Biochemist: An arginine sits beside a hydrophobic patch on one helix of our target, a four-helix bundle copper-binding protein from Geobacteraceae. The binder is a nanobody, numbered sequentially rather than by an antibody scheme.

Target: MIMNHPVKPQYDAESMDEFLQAVAACEQACISCADACLAEETRGQLVRCISINNDCADICLVTGRLVSRQTAPDLKVIQSQVQTLAIACNSCKEECRRHSSKYEHCRVCAEACARCADSCARLMTFFPITVGQDSR

Starting nanobody: QVQLQESGGGLVQAGGSLRLSCAASGSDEIFAIMGWYRQAPGKLRELVAAIYDDGRTRYADSVKGRFTISRDNAKNTVYLQMNSLKAEDTAVYYCNAINHEDTIIEQYWGQGTQVTVSS

The two are predicted to dock like this:
């Protein structure tokens, strides 16, 4: 699909595919982890985990849609959103790790969030000018 | 604080070679990504090559087969071997490093080194 697009993409196809796959996996892991947390009898101790997972899933969904659109991307919006996703993935990763010794679903989700955050960093190589247009 | 210092630029005839080096100081961290960008007058800065901490590399189509990126993590240094240089490779070349262990993604830039390819 990406190789058949009539407009030349901002990203190479392999990098875009890797990013979108990591984001989609993180979205599903966050949804599943929040739902599993709700089923735990100790869910009162997992309220923050549930909230952060739901936020991260929403941000994954939006980011995946924005990056998929290659015709006339608003690069400042995309760059800022990828940064937001990295923050959300790292927050979710850290919160899930606090619970990973007791809950396998949190351990699995933390790994998905870590991979997604890594993929954000790799995608940033396509944005040589950051917000503010300064190399520092 | 992280500082990146490029070296190895200069004037070269078309078909010639140059090797750029960039050393990072002010951090012991292995950066997730190190790379080279270039900017010709009146043009936007563009990616030339990137190398990840796992050794994977990426190249702009215009330099594939001619340029090779490498890194030495012990020296916190990235290199760009530029062969078969063409006039269109003339630009200021900037070193870049991206940190992946913070809560946000941070990019660091060098001051740039001029590469000029004469006919």
């Amino acid at each position: 699909m990406i190789m058949n697009h009539p407009v030349k993409p901002q990203y190479d196809a392999e990098s875009m595919d890797e990013f979108l796959q990591a984001v989609a996996a993180c979205e599903q892991a966050c949804i599943s982890c929040a739902d599993a947390c709700l089923a735990e009898e100790t869910r009162g101790q997992l309220v923050r985990c549930i909230s952060i997972n739901n936020d991260c899933a929403d941000i994954c969904l939006v980011t995946g849609r924005l990056v998929s659109r290659q015709t006339a991307p608003d690069l400042k919006v995309i760059q800022s959103q990828v940064q937001t996703l990295a923050i959300a993935c790292n927050s979710c990763k850290e919160e899930c790790r606090r619970h990973s010794s007791k809950y396998e679903h949190c351990r699995v989700c933390a790994e998905a969030c870590a991979r997604c955050a890594d993929s954000c960093a790799r995608l940033m190589t396509f944005f040589p000018i950051t917000v503010g247009q300064d190399s520092r | 604080q992280v500082q990146l210092q490029e070296s190895g630029g200069g004037l070269v005839q078309a078909g010639g070679s140059l090797r750029l080096s960039c050393a990072a100081s002010g951090s012991d961290e292995i950066f997730a990504i190190m790379g080279w960008y270039r900017q010709a007058p009146g043009k936007l800065r563009e990616l030339v090559a990137a190398i990840y901490d796992d050794g994977r590399t990426r190249y702009a189509d215009s330099v594939k087969g001619r340029f090779t990126i490498s890194r030495d993590n012990a020296k916190n240094t990235v290199y760009l071997q530029m062969n078969s240089l063409k006039a269109e490779d003339t630009a200021v070349y900037y070193c870049n490093a991206i940190n992946h262990e913070d809560t946000i993604i941070e990019q660091y830039w060098g001051q740039g080194t001029q590469v000029t390819v004469s006919s």

Structural biologist: Every structure and outcome here is computed, not measured. That arginine is the target's R122, initially covered by the binder's I33 and Y52. Nearby, CDR3 lies across target I87, A121 and M124.

Biochemist: The first round makes R58V in the binder's CDR2. What happens?

Structural biologist: The modelled interface is essentially unchanged, so the starting design remains the running best. Valine still touches target F126 but loses the salt bridge to D12 and hydrogen bond to T125. New contacts, including binder D54 pairing with target R122, may compensate.

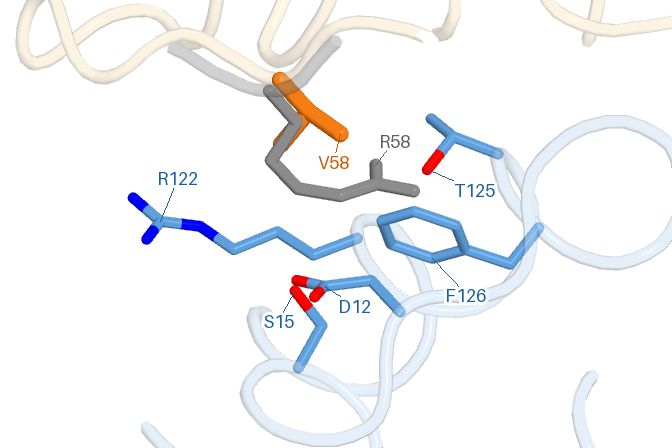
R58V near target D12, T125 and F126, with the old side chain gray, the new one orange and target residues blue. Throughout, dashed lines are the polar contacts of just the one model drawn; the text goes by what most predictions agree on, which may be fewer bonds.

Biochemist: What about I105S+Q107H in CDR3?

Structural biologist: The pair is computed to be unfavorable and is dropped. I105 packs against target Q83, A86, C120, A121 and M124, with a backbone hydrogen bond to Q83. Neither replacement holds a steady contact, and the nanobody shifts. Serine is probably too small and polar for that patch, though neither mutation is isolated here.

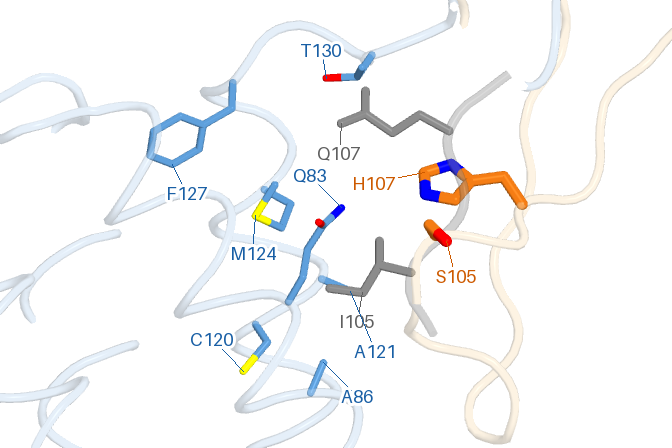
I105S+Q107H with target Q83, A86, C120, A121 and M124.

Biochemist: And I98L+I105N, also in CDR3?

Structural biologist: The modelled interface deteriorates sharply, and the pair is discarded. Both isoleucines pack on target M124, but the variant has no reliable placement to inspect. A polar residue at 105 is again suspect, although leucine could contribute.

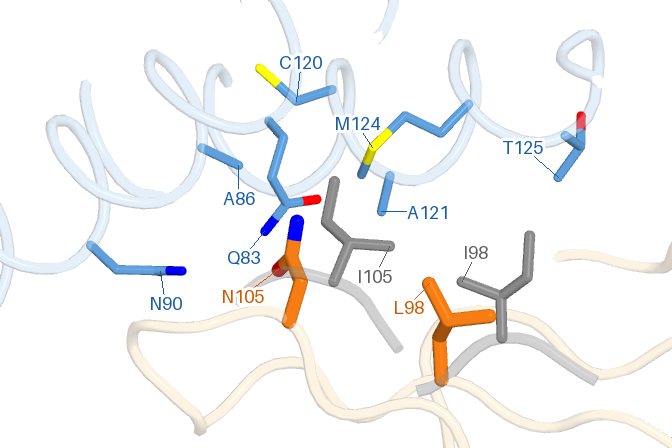
I98L+I105N with target A86, A121, M124 and T125.

Biochemist: How does R56M+D102V fare?

Structural biologist: It is computed to be unfavorable, so we keep the start. In CDR2, methionine removes a like charge near target R122 but sacrifices the salt bridge to E18. In CDR3, V102 loses the backbone hydrogen bond to target N90. Either loss could matter.

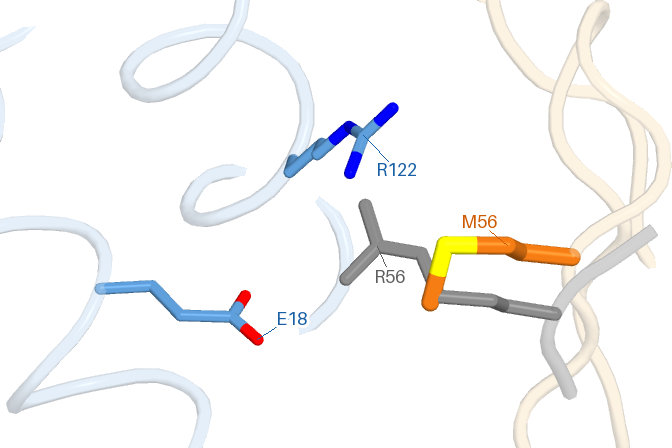
R56M with target E18 and R122.

Biochemist: What does D102G do alone?

Structural biologist: The modelled interface holds level, and glycine is not adopted. The backbone hydrogen bond to target N90 survives, suggesting that the aspartate side chain adds little.

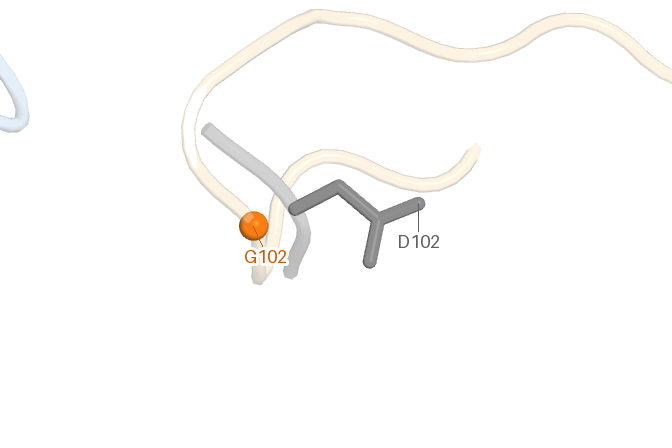
D102G, with no target residue close enough to draw.

Biochemist: Next is I33V+R56K, spanning CDR1 and CDR2.

Structural biologist: The modelled interface improves, making this the running best. V33 still packs on target R122 and T125. K56 pairs with target E14 as well as E18, without the arginine's close approach to R122, which now forms salt bridges with binder D53 and D54. Better charge matching is plausible, but neither mutation can take sole credit.

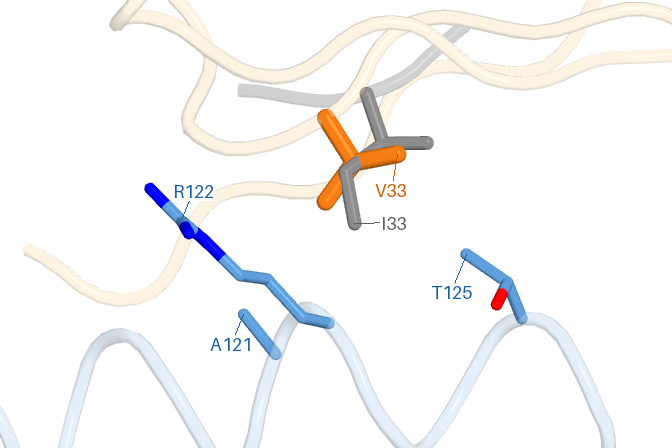
I33V with target A121, R122 and T125.

Biochemist: What follows from A32I in CDR1?

Structural biologist: It is computed to be favorable and is carried forward. Alanine only grazes target A121, whereas isoleucine packs against it. The longer hydrophobic side chain probably fills space over that small residue.

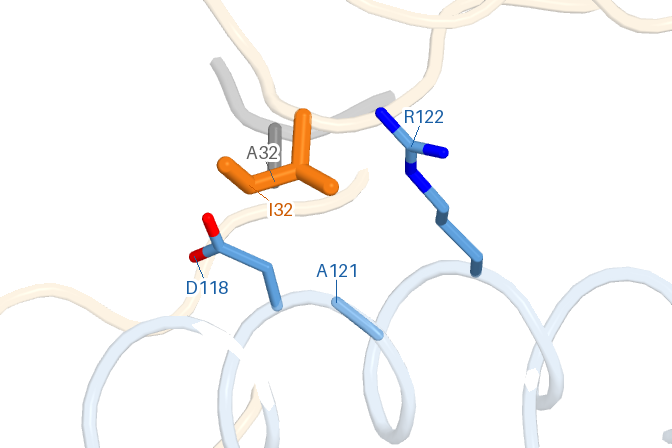
A32I with target D118, A121 and R122.

Biochemist: And Q107H by itself?

Structural biologist: It is computed to be neutral, so Q107 stays. Glutamine merely brushes the target, while histidine hydrogen-bonds to the backbone of M124 and F127 and packs on P128. Binder R58 stops packing on target E14, and the added contacts bring no net gain.

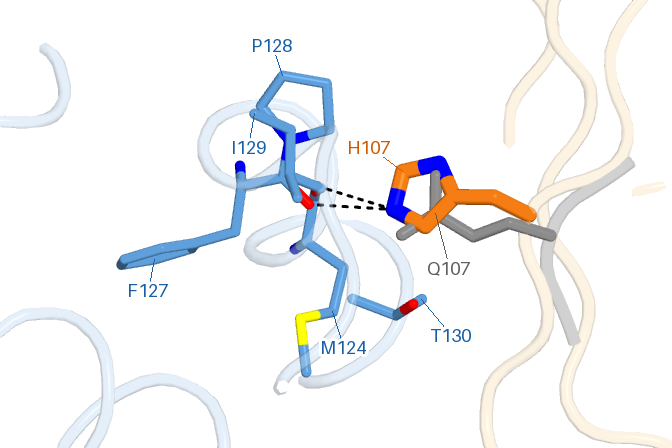
Q107H with target M124, F127 and P128.

Biochemist: What about T57A in CDR2?

Structural biologist: The modelled interface is about the same, and we retain threonine. Neither residue makes steady contact with the target.

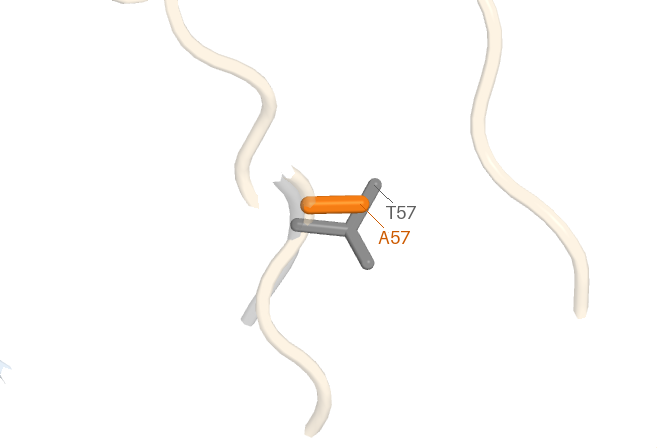
T57A, with no target residue near enough to show.

Biochemist: How does D53E+D102M compare?

Structural biologist: The modelled interface deteriorates, and the pair is set aside. In CDR2, E53 keeps the salt bridge to target R122 and remains near the like-charged D118. M102 loses only a glancing contact with target N90. These contacts do not explain the decline.

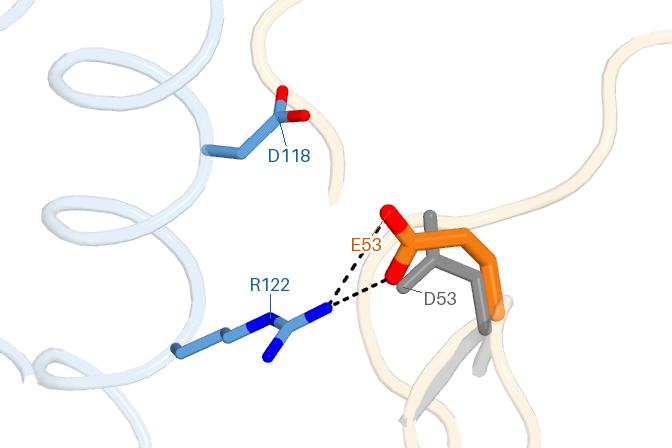
D53E with target D118 and R122.

Biochemist: And D53Y at that position?

Structural biologist: Tyrosine is computed to be unfavorable, so aspartate stays. It packs on and hydrogen-bonds to target D118, removing the like-charge pairing, but gives up the R122 salt bridge. Binder R58 also loses its bridge to target E14. With the previous round, this hints that a short acid fits best.

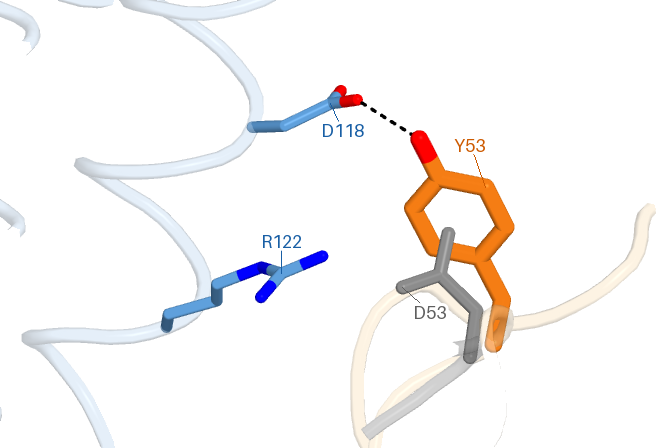
D53Y with target D118 and R122.

Biochemist: What does T103L do in CDR3?

Structural biologist: It improves the modelled interface and joins the running best. Leucine preserves the backbone hydrogen bond to target N90 and adds packing on I87 and N90. Covering that exposed isoleucine may be one way to stabilize the loop's contact.

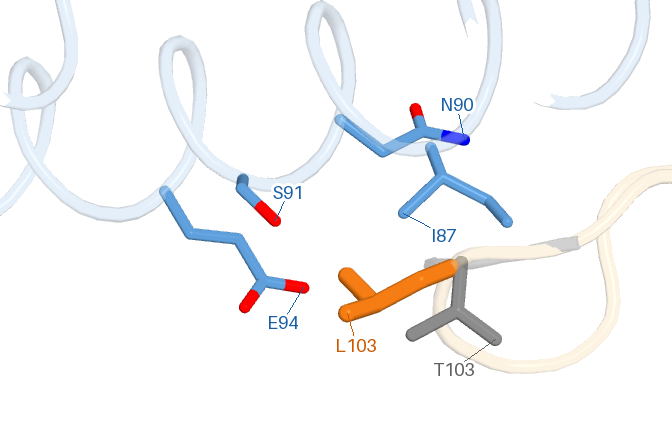
T103L with target I87, N90, S91 and E94.

Biochemist: What does Q107H do in this background?

Structural biologist: Here it is computed to be unfavorable and is left out. Histidine only skims target M124 and I129. Elsewhere, contacts around target T125 rearrange, binder V33 leaves target R122, and framework L47 leaves target F126. The mutation's effect apparently depends on the surrounding design.

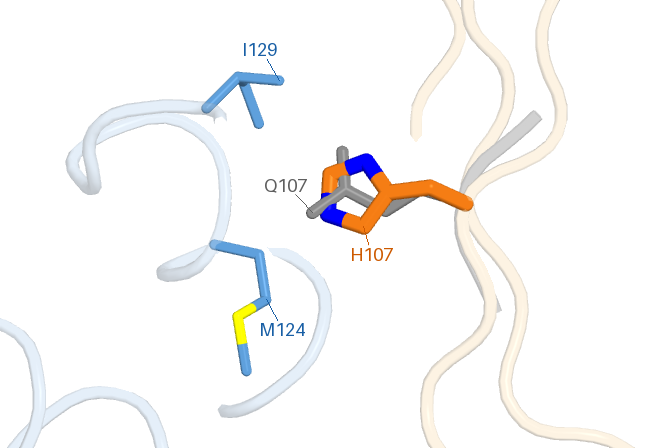
Q107H with target M124 and I129.

Biochemist: And I104Y in CDR3?

Structural biologist: The modelled interface barely changes, so I104 remains. Both side chains pack on target I87, and the ring offers no evident advantage.

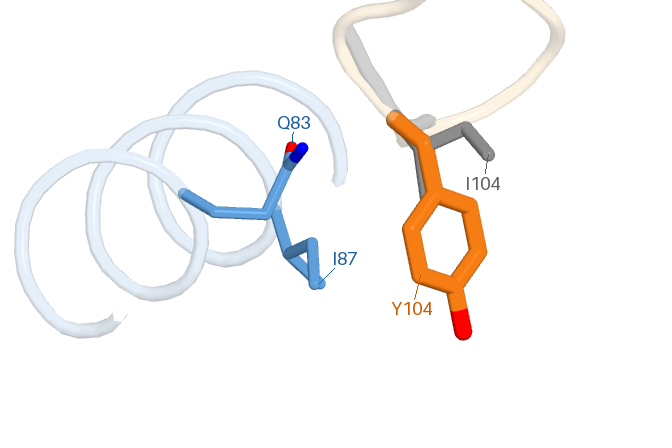
I104Y with target Q83 and I87.

Biochemist: How about L103H?

Structural biologist: It is computed to be neutral, and leucine is retained. Histidine keeps the contacts with target N90 and trades packing on I87 for a hydrogen bond to E94. A polar contact can apparently stand in for the hydrophobic one.

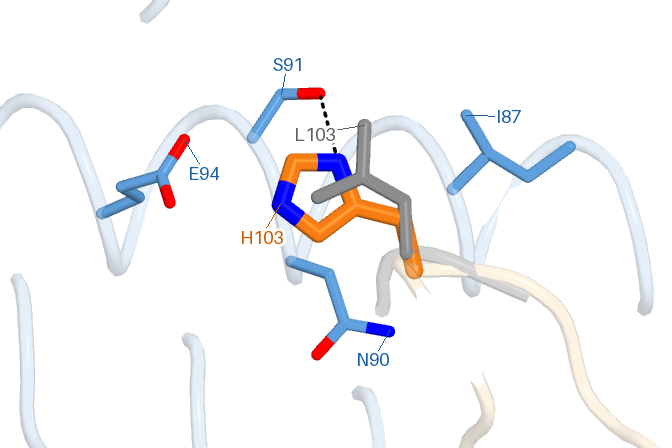
L103H with target I87, N90 and E94.

Biochemist: What happens with R58V+L103G?

Structural biologist: The modelled interface holds steady, leaving the running best in place. Valine exchanges salt bridges to target D12, E14 and E18 for packing on D12 and F126. Glycine loses leucine's contacts, but its backbone bonds to target Q83, while binder D102 bonds to target N90. Such rearrangement may offset the losses.

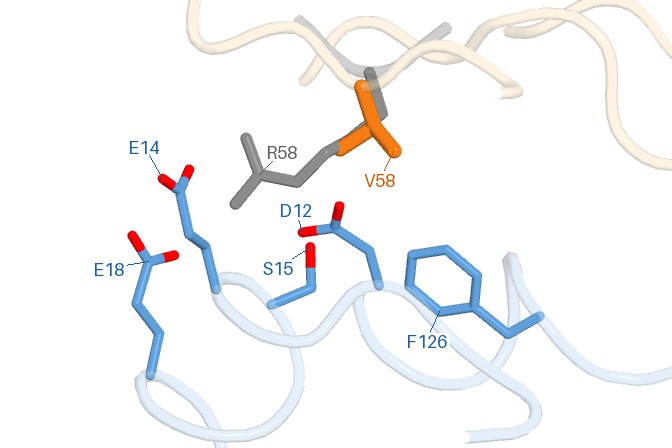
R58V with target D12, E14, S15, E18 and F126.

Biochemist: And D54S+L103I?

Structural biologist: The modelled interface deteriorates, so neither is kept. I103 reproduces leucine's contacts with target I87 and N90, while S54 in CDR2 loses the salt bridge to target R122. That loss is the likelier cause, though it is not isolated.

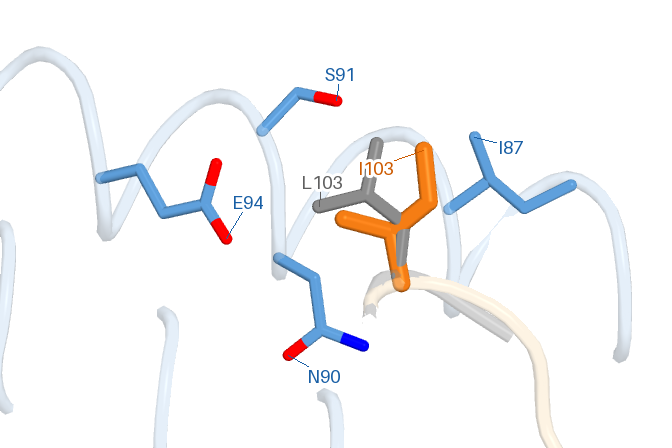
L103I with target I87, N90, S91 and E94.

Biochemist: What about I98Q in CDR3?

Structural biologist: It is computed to be unfavorable, and isoleucine stays. I98 packs on target A121, M124 and T125. Glutamine still touches A121 and hydrogen-bonds to its backbone and to T125, but loses M124. Those bonds apparently cannot replace a well-fitted hydrophobic side chain.

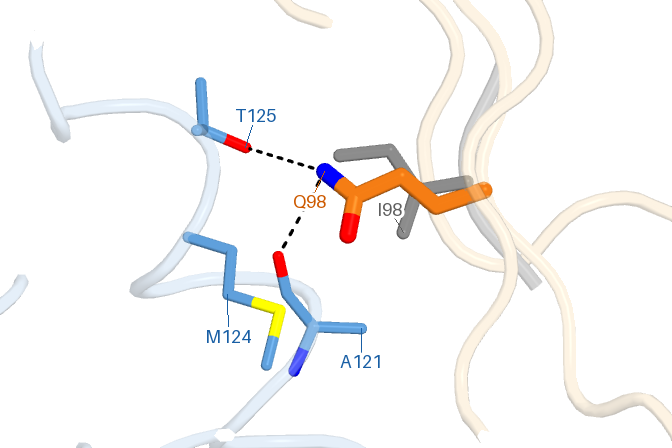
I98Q with target A121, M124 and T125.

Biochemist: Which design is best overall?

Structural biologist: The one carrying A32I+I33V+R56K+T103L, whose modelled interface is confidently placed and greatly improved over the start.

Final nanobody: QVQLQESGGGLVQAGGSLRLSCAASGSDEIFIVMGWYRQAPGKLRELVAAIYDDGKTRYADSVKGRFTISRDNAKNTVYLQMNSLKAEDTAVYYCNAINHEDLIIEQYWGQGTQVTVSS

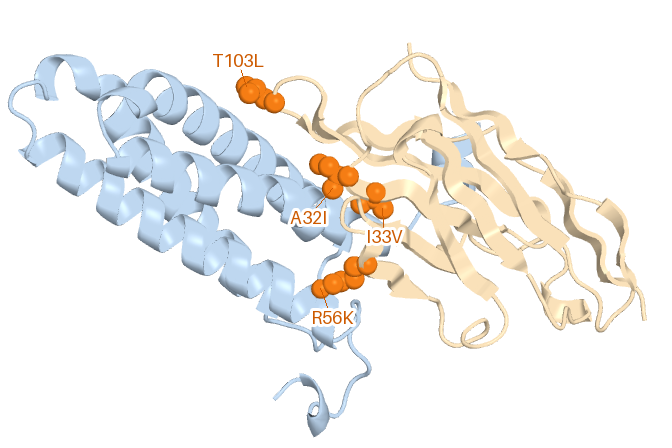
The final complex, with the target pale blue, the binder pale orange and side chains that differ from the start as orange spheres.

Biochemist: So what does this target want from a binder?

Structural biologist: The predictions favor hydrophobic coverage of target A121, M124 and T125, supplied by binder I32, V33, I98 and I105. Around that core they favor matched charges: short acids at binder 53 and 54 for target R122, and lysine at 56 for target E14 and E18. Leucine at binder 103 suits target I87 and N90, although histidine does about as well. Binder positions 57, 58 and 104 tolerate the substitutions tried.

The predictions argue against glutamine at binder 98, tyrosine at 53 and histidine at 107. From paired mutations only, they also discourage polar residues at 105 and removing the charge at 54 or 56. Extra hydrogen bonds are a poor trade when they cost core packing or a salt bridge to target R122.